Biochemist: The target is PDIA6 from the lancelet Branchiostoma lanceolatum, possibly just one domain: MEITTGWFAVAFLAATVHALYGPADDVKELTAKNFKKMVVKSDEVWMVKFYSPGCAKSKKLVKEWKKAATALKGAVKVGAVDMDAHGSAAKPYKVSETPTIKVFGANKKKPTDYEGKMTAAAIEEAGMMAALMAGKFEL

The starting design is a 63-residue minibinder: SDGHRRFIRGFKAPLKVELAAVLASMAFVAEEPGEVSDADRRELERMRTSVVRKFRRLRRLEA

In silico complex, binder last:
């Protein structure tokens, strides 16, 4: 009985880690395996949060991040990287603390740091401005 | 409708000018940060907010 408990606990932990962002959310979970294809090779503007599940500041941001993602739908892609599981995706961008928000605009090799208020409204405004700067909408 | 399309064109033209001014101001701040007061930074913030608000309105009109 104890052997199967260990296997079951591993599967349970994987599901628990994924619970911050589910399929009903407009936030895309990004992994070390999909980051390049989804963000770097895309012509879409992305806002990406690099977070740790155990970080209190990262946890406080979850609700605002979800709200911002919904508000930006159709204009800016919004994603999240679990640094504990997929931190290698962040190495090119020198992410040293969590949460860190990077804006991947027209130049994917040089994302910018978001340093505004950690509210859905401020995050949405920054995302819309990034979309305008990248020329994604014909004016 | 022709009226709707004409209104959208009339809305876009001034927004395009506003966006160009915001981008030029952002470039100046990046190149000459010592020449930019706190009041000027707050004014640029207001200009960015105004452009984004109008852009969000445009997206609703075109949806």
């Amino acid at each position: 009985m104890e052997i199967t408990t260990g296997w079951f606990a591993v599967a349970f932990l994987a599901a628990t880690v994924h619970a911050l962002y589910g399929p009903a959310d407009d936030v895309k979970e990004l992994t070390a395996k999909n980051f390049k294809k989804m963000v770097v090779k895309s012509d879409e503007v992305w806002m990406v949060k690099f977070y740790s599940p155990g970080c209190a500041k990262s946890k406080k941001l979850v609700k605002e991040w979800k709200k911002a993602a919904t508000a930006l739908k159709g204009a800016v892609k919004v994603g999240a990287v679990d640094m504990d599981a997929h931190g290698s995706a962040a190495k090119p961008y020198k992410v040293s603390e969590t949460p860190t928000i990077k804006v991947f605009g027209a130049n994917k090799k040089k994302p910018t740091d978001y340093e505004g208020k950690m509210t859905a409204a401020a995050i949405e405004e920054a995302g819309m401005m990034a979309a305008l700067m990248a020329g994604k909408f014909e004016l | 409708s022709d009226g709707h399309r004409r209104f959208i064109r009339g809305f876009k033209a001034p927004l395009k000018v506003e966006l160009a001014a915001v981008l030029a101001s952002m470039a100046f701040v990046a190149e000459e940060p010592g020449e930019v007061s706190d009041a000027d930074r707050r004014e640029l913030e207001r200009m960015r907010t105004s452009v984004v608000r109008k852009f969000r309105r445009l997206r609703r009109l075109e949806a």

How does it sit?

Structural biologist: Every structure and outcome here is computed, and nothing is measured. Contacted target residues are numbered 71 and above; lower numbers belong to the binder. On binder helix 1, L15 and K16 touch L139, L19 meets L132, and M26 meets M133. On helix 2, R48, V52 and F55 cover a hydrophobic stretch from M128 to L139, while T49 hydrogen-bonds to E125 and R56 forms a salt bridge with E124.

Biochemist: With that as the parent, what does F55→L do?

Structural biologist: Predicted binding is greatly reduced. F55 lies against M128, L132, F137 and L139, and the mutant cannot be placed reliably. This parent may depend on the ring's reach.

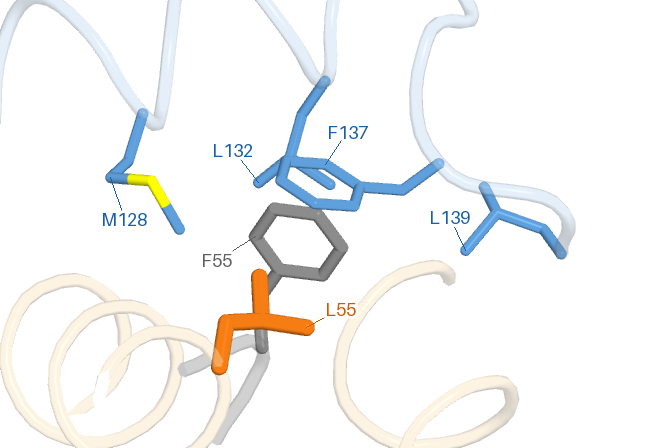
F55→L beside target M128, L132, F137 and L139, with the old side chain gray, the new one orange and target residues blue. Only one of the repeated predictions is pictured each time, with dashes for its possible hydrogen bonds; some don't hold up in repeat predictions, and the text doesn't count them.

Biochemist: And L23→K together with F55→L?

Structural biologist: The predicted effect is again strongly negative. L23 only grazes M133, and lysine there does not rescue F55→L: the pose remains uncertain.

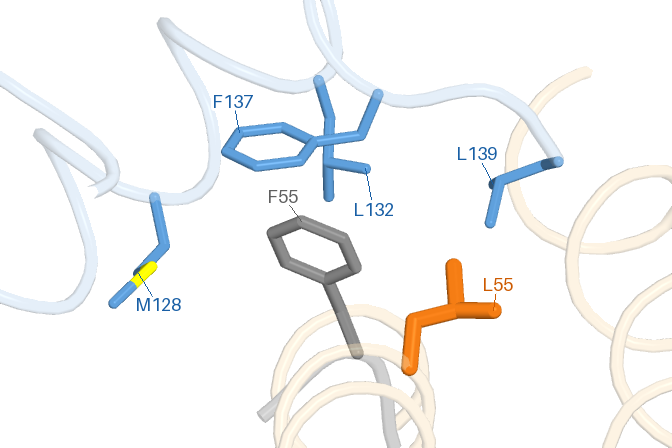
F55→L, overlaid on the parent's pose, near target M128, L132, F137 and L139.

Biochemist: What about R56→M?

Structural biologist: The modelled interaction gets weaker. Methionine keeps contact with E124 and M128 and adds E125, but cannot form the salt bridge. T49's side-chain hydrogen bond also goes. New polar contacts, R53 to E125 and R59 to the A71 backbone, apparently fail to compensate.

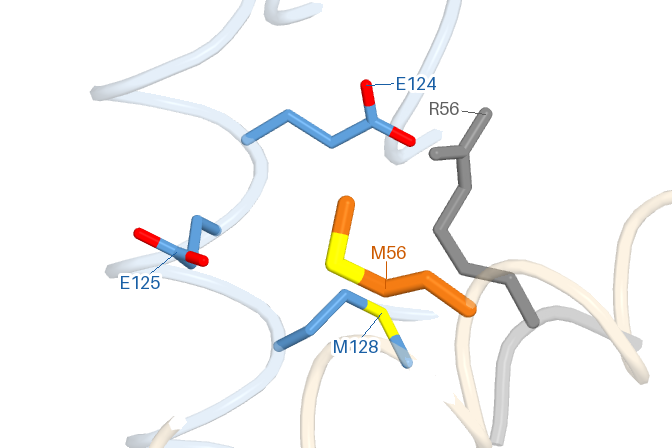
R56→M with target E124, E125 and M128.

Biochemist: How does T49→V with R59→N fare?

Structural biologist: It is expected to hurt badly, and no dependable pose emerges. Valine lacks threonine's hydroxyl for bonding to E125, and asparagine is shorter than R59, which brushes the K73–A75 loop, M128 and F137. Either edit could be responsible.

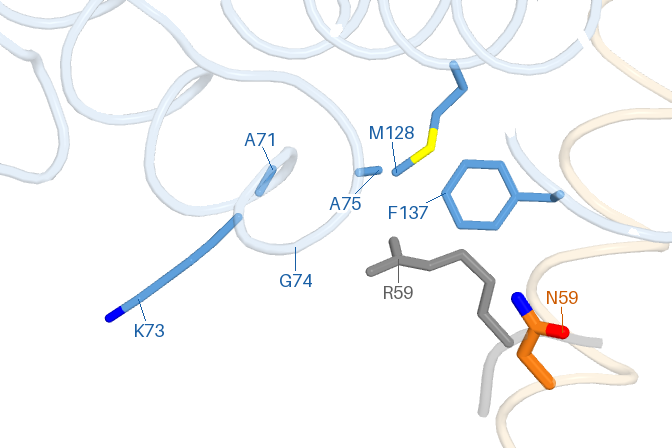
R59→N, overlaid on the parent's pose, near target A71, K73–A75, M128 and F137.

Biochemist: Suppose we take F55→M?

Structural biologist: Predicted binding falls sharply, with no trustworthy placement. Methionine is hydrophobic but flexible, and presumably cannot replace the ring's broad packing in this parent.

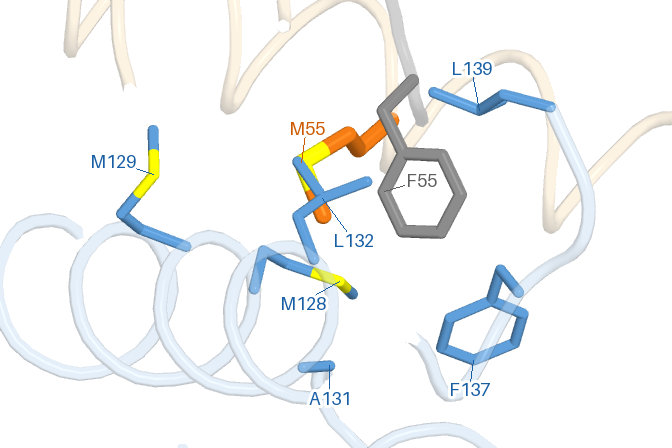
F55→M, overlaid on the parent's pose, near target M128, M129, L132, F137 and L139.

Biochemist: What if L23→K accompanies R56→M?

Structural biologist: Predicted binding is improved, and this becomes the parent. The pose shifts: K23 now rests on M133, M56 touches E124, E125 and M128, R48 reaches M133, and V52 gains L132. Since R56→M alone is unfavorable, K23 makes the difference in this pairing, perhaps by supporting the new seating.

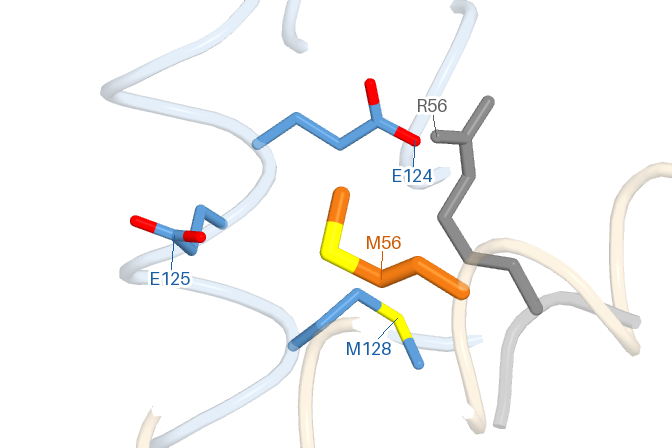
R56→M beside target E124, E125 and M128.

Biochemist: On this parent, what does F55→W do?

Structural biologist: The predicted effect is negative. Tryptophan touches L132 and L139, just as phenylalanine now does, while L58 loses L139. The extra bulk may crowd its neighbor without adding partners.

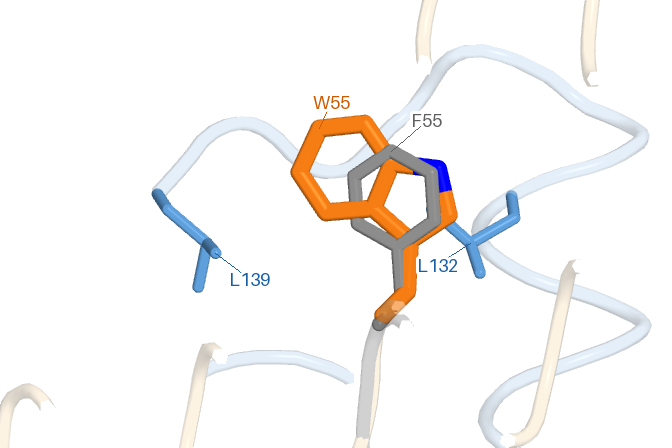
F55→W with target L132 and L139.

Biochemist: And K12→P with L58→K?

Structural biologist: The modelled interaction weakens. Both positions lose their contact with L139, although L19 gains it, and R59 leaves M128 and F137. Proline could disturb helix 1, and lysine is a poorer partner for leucine, but the effects cannot be separated.

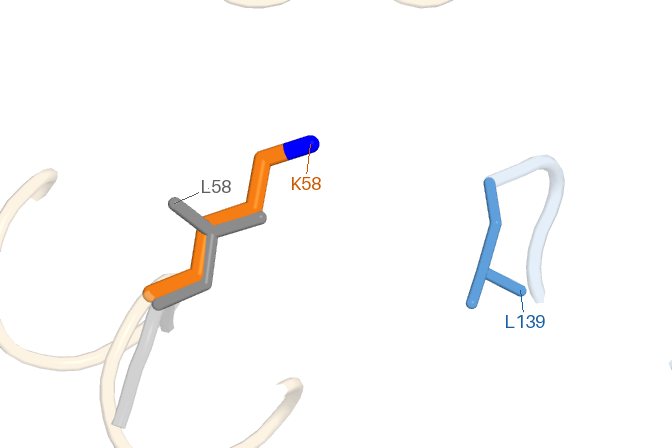
L58→K near target L139.

Biochemist: What happens with R48→M?

Structural biologist: That is expected to help, and it is carried forward. Methionine keeps arginine's contacts with M129 and M133 and adds L132. An uncharged chain plausibly suits this greasy patch better. Elsewhere, L19 trades L132 for F137 and L139, and L15 regains L139.

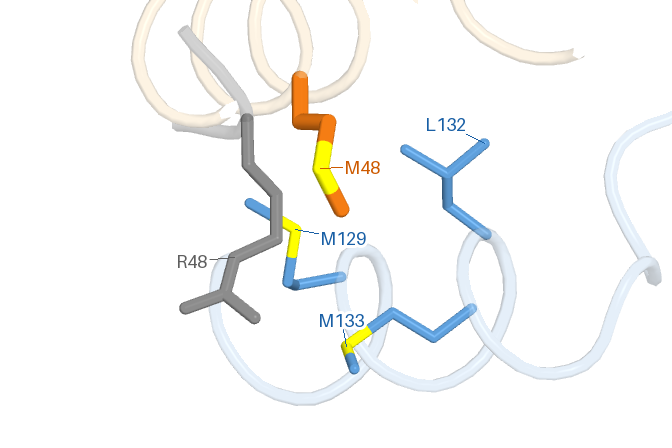
R48→M against target M129, L132 and M133.

Biochemist: How about K16→S with R53→K?

Structural biologist: Predicted binding is much reduced. Short serine hardly reaches L139, which K16 leans on, and K12 loses L139 too. K53 still touches E125 but lacks arginine's salt bridge, despite keeping the charge. Both edits may contribute.

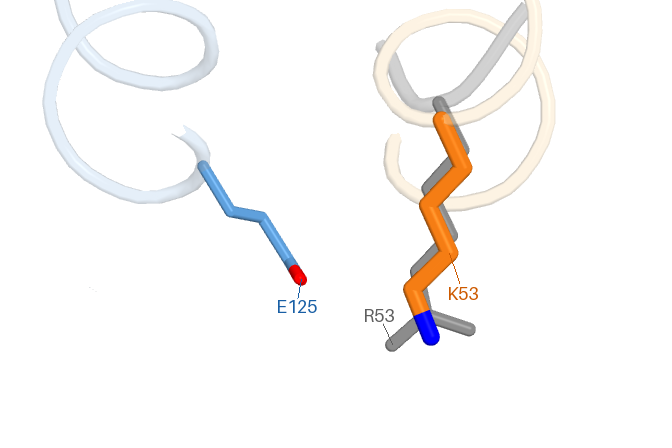
R53→K beside target E125.

Biochemist: What does G10→D change?

Structural biologist: Predicted binding is essentially unchanged, so the parent stays. Neither residue makes lasting contact with the target, and M26 picking up M133 brings no evident benefit.

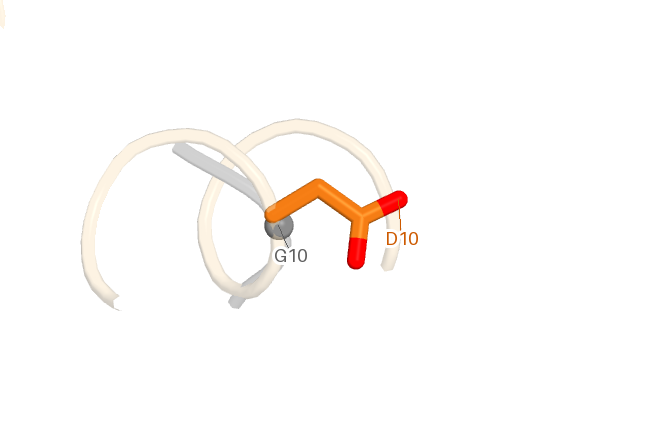
G10→D, with no target residue close enough to draw.

Biochemist: And R59→P?

Structural biologist: The predicted effect is strongly negative, leaving the pose unresolved. In the parent, R59 hydrogen-bonds to the backbone of A71 and K73 and lies against M128. Proline cannot donate those bonds and may also distort helix 2.

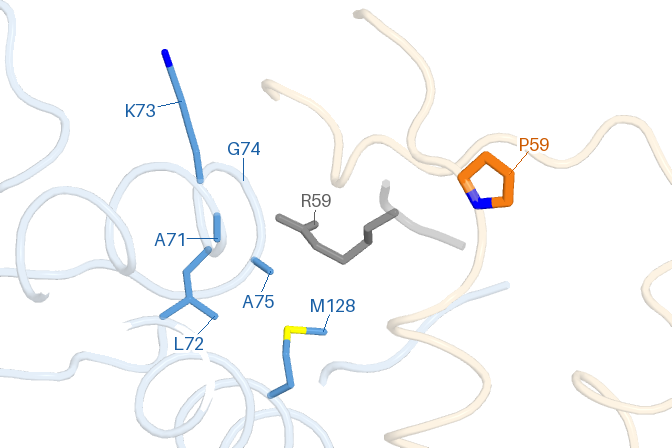
R59→P, overlaid on the parent's pose, near target A71–A75 and M128.

Biochemist: What about K16→W?

Structural biologist: The modelled interaction gets much weaker. Tryptophan gives up lysine's contact with L139 and only skims F137. L15 loses L139, L19 slips from F137 to L132, and K23's backbone partner switches the same way. The bulky ring seems to unseat helix 1.

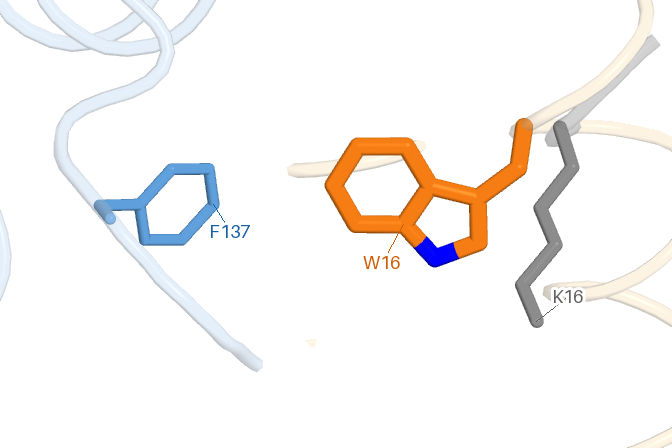
K16→W near target F137, with the old binder overlaid on the new pose.

Biochemist: How does M48→A with R60→Y do?

Structural biologist: Predicted binding is reduced. Alanine keeps M129 but cannot reach L132 or M133, while tyrosine loses R60's faint touch on E124. The lost hydrophobic packing is a plausible cause, though this mutant does not isolate it.

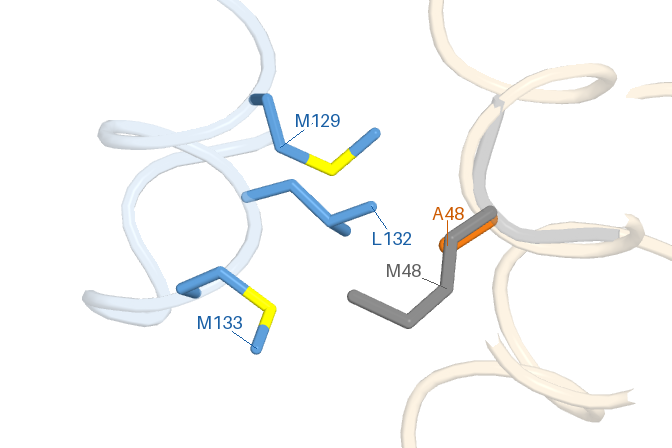
M48→A with target M129, L132 and M133.

Biochemist: And M48→K alone?

Structural biologist: That is expected to hurt considerably. Lysine touches the same M129, L132 and M133, so its contacts do not explain the drop. Placing a charge against that patch is probably costly, consistent with methionine outperforming arginine.

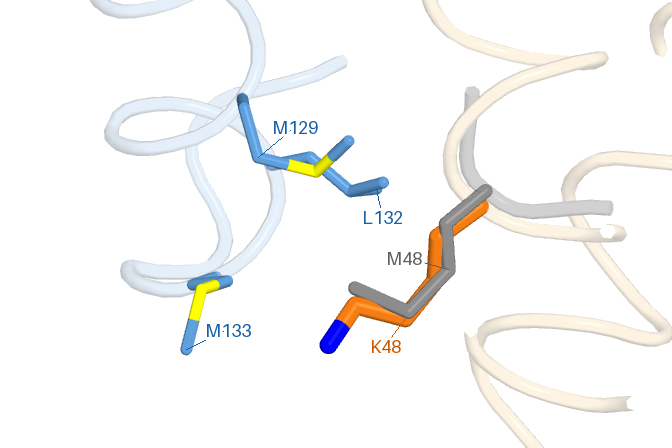
M48→K against target M129, L132 and M133.

Biochemist: What does F55→L do on this parent?

Structural biologist: Here the modelled interaction gets stronger, and the edit is kept. Leucine retains F137 and L139 but releases M128. Meanwhile K23 gains a salt bridge with E138, M26 meets M133, and L58 reaches L139, though V51 and V52 lose F137. With the pose shifted and M48 and M56 in place, the ring may be dispensable, letting its neighbors settle differently.

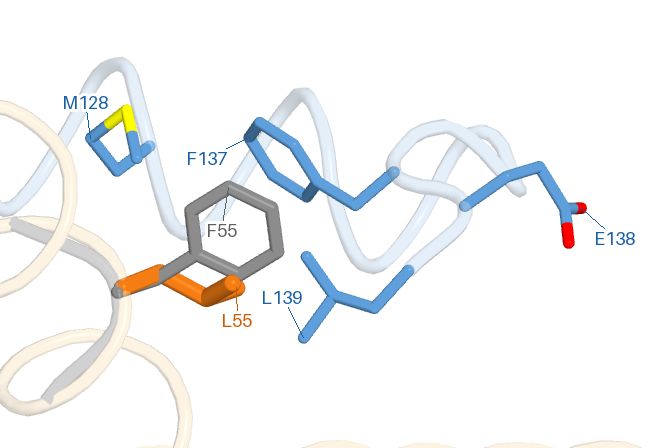
F55→L beside target M128, F137, E138 and L139.

Biochemist: Which design comes out best overall?

Structural biologist: That mutant, carrying L23→K, R48→M, F55→L and R56→M: SDGHRRFIRGFKAPLKVELAAVKASMAFVAEEPGEVSDADRRELERMMTSVVRKLMRLRRLEA

Its predicted binding is far better than the starting design's, and its interface is modelled with confidence.

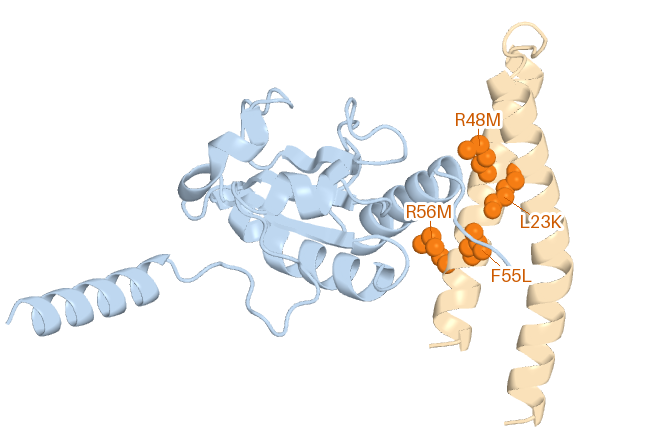
The final complex, with the target pale blue, the binder pale orange and the changed side chains as orange spheres.

Biochemist: So what does this target want from a binder?

Structural biologist: The predictions favor a hydrophobic center with polar anchors around it. M26, M48, V52 and M56 cover the target's M128, M129, L132 and M133, with position 48 best long and uncharged. L15, L19, L55, L58 and the slender K16 gather around F137 and L139. At the edges, K23 bonds to the K136 and F137 backbone and pairs with E138, R53 pairs with E125, and R59 holds the A71 and K73 backbone.

They disfavor charge at 48, tryptophan at 16 or 55, and proline at 59. Context matters too: methionine at 56 is favored only alongside K23, and leucine at 55 only once the surrounding interface has changed.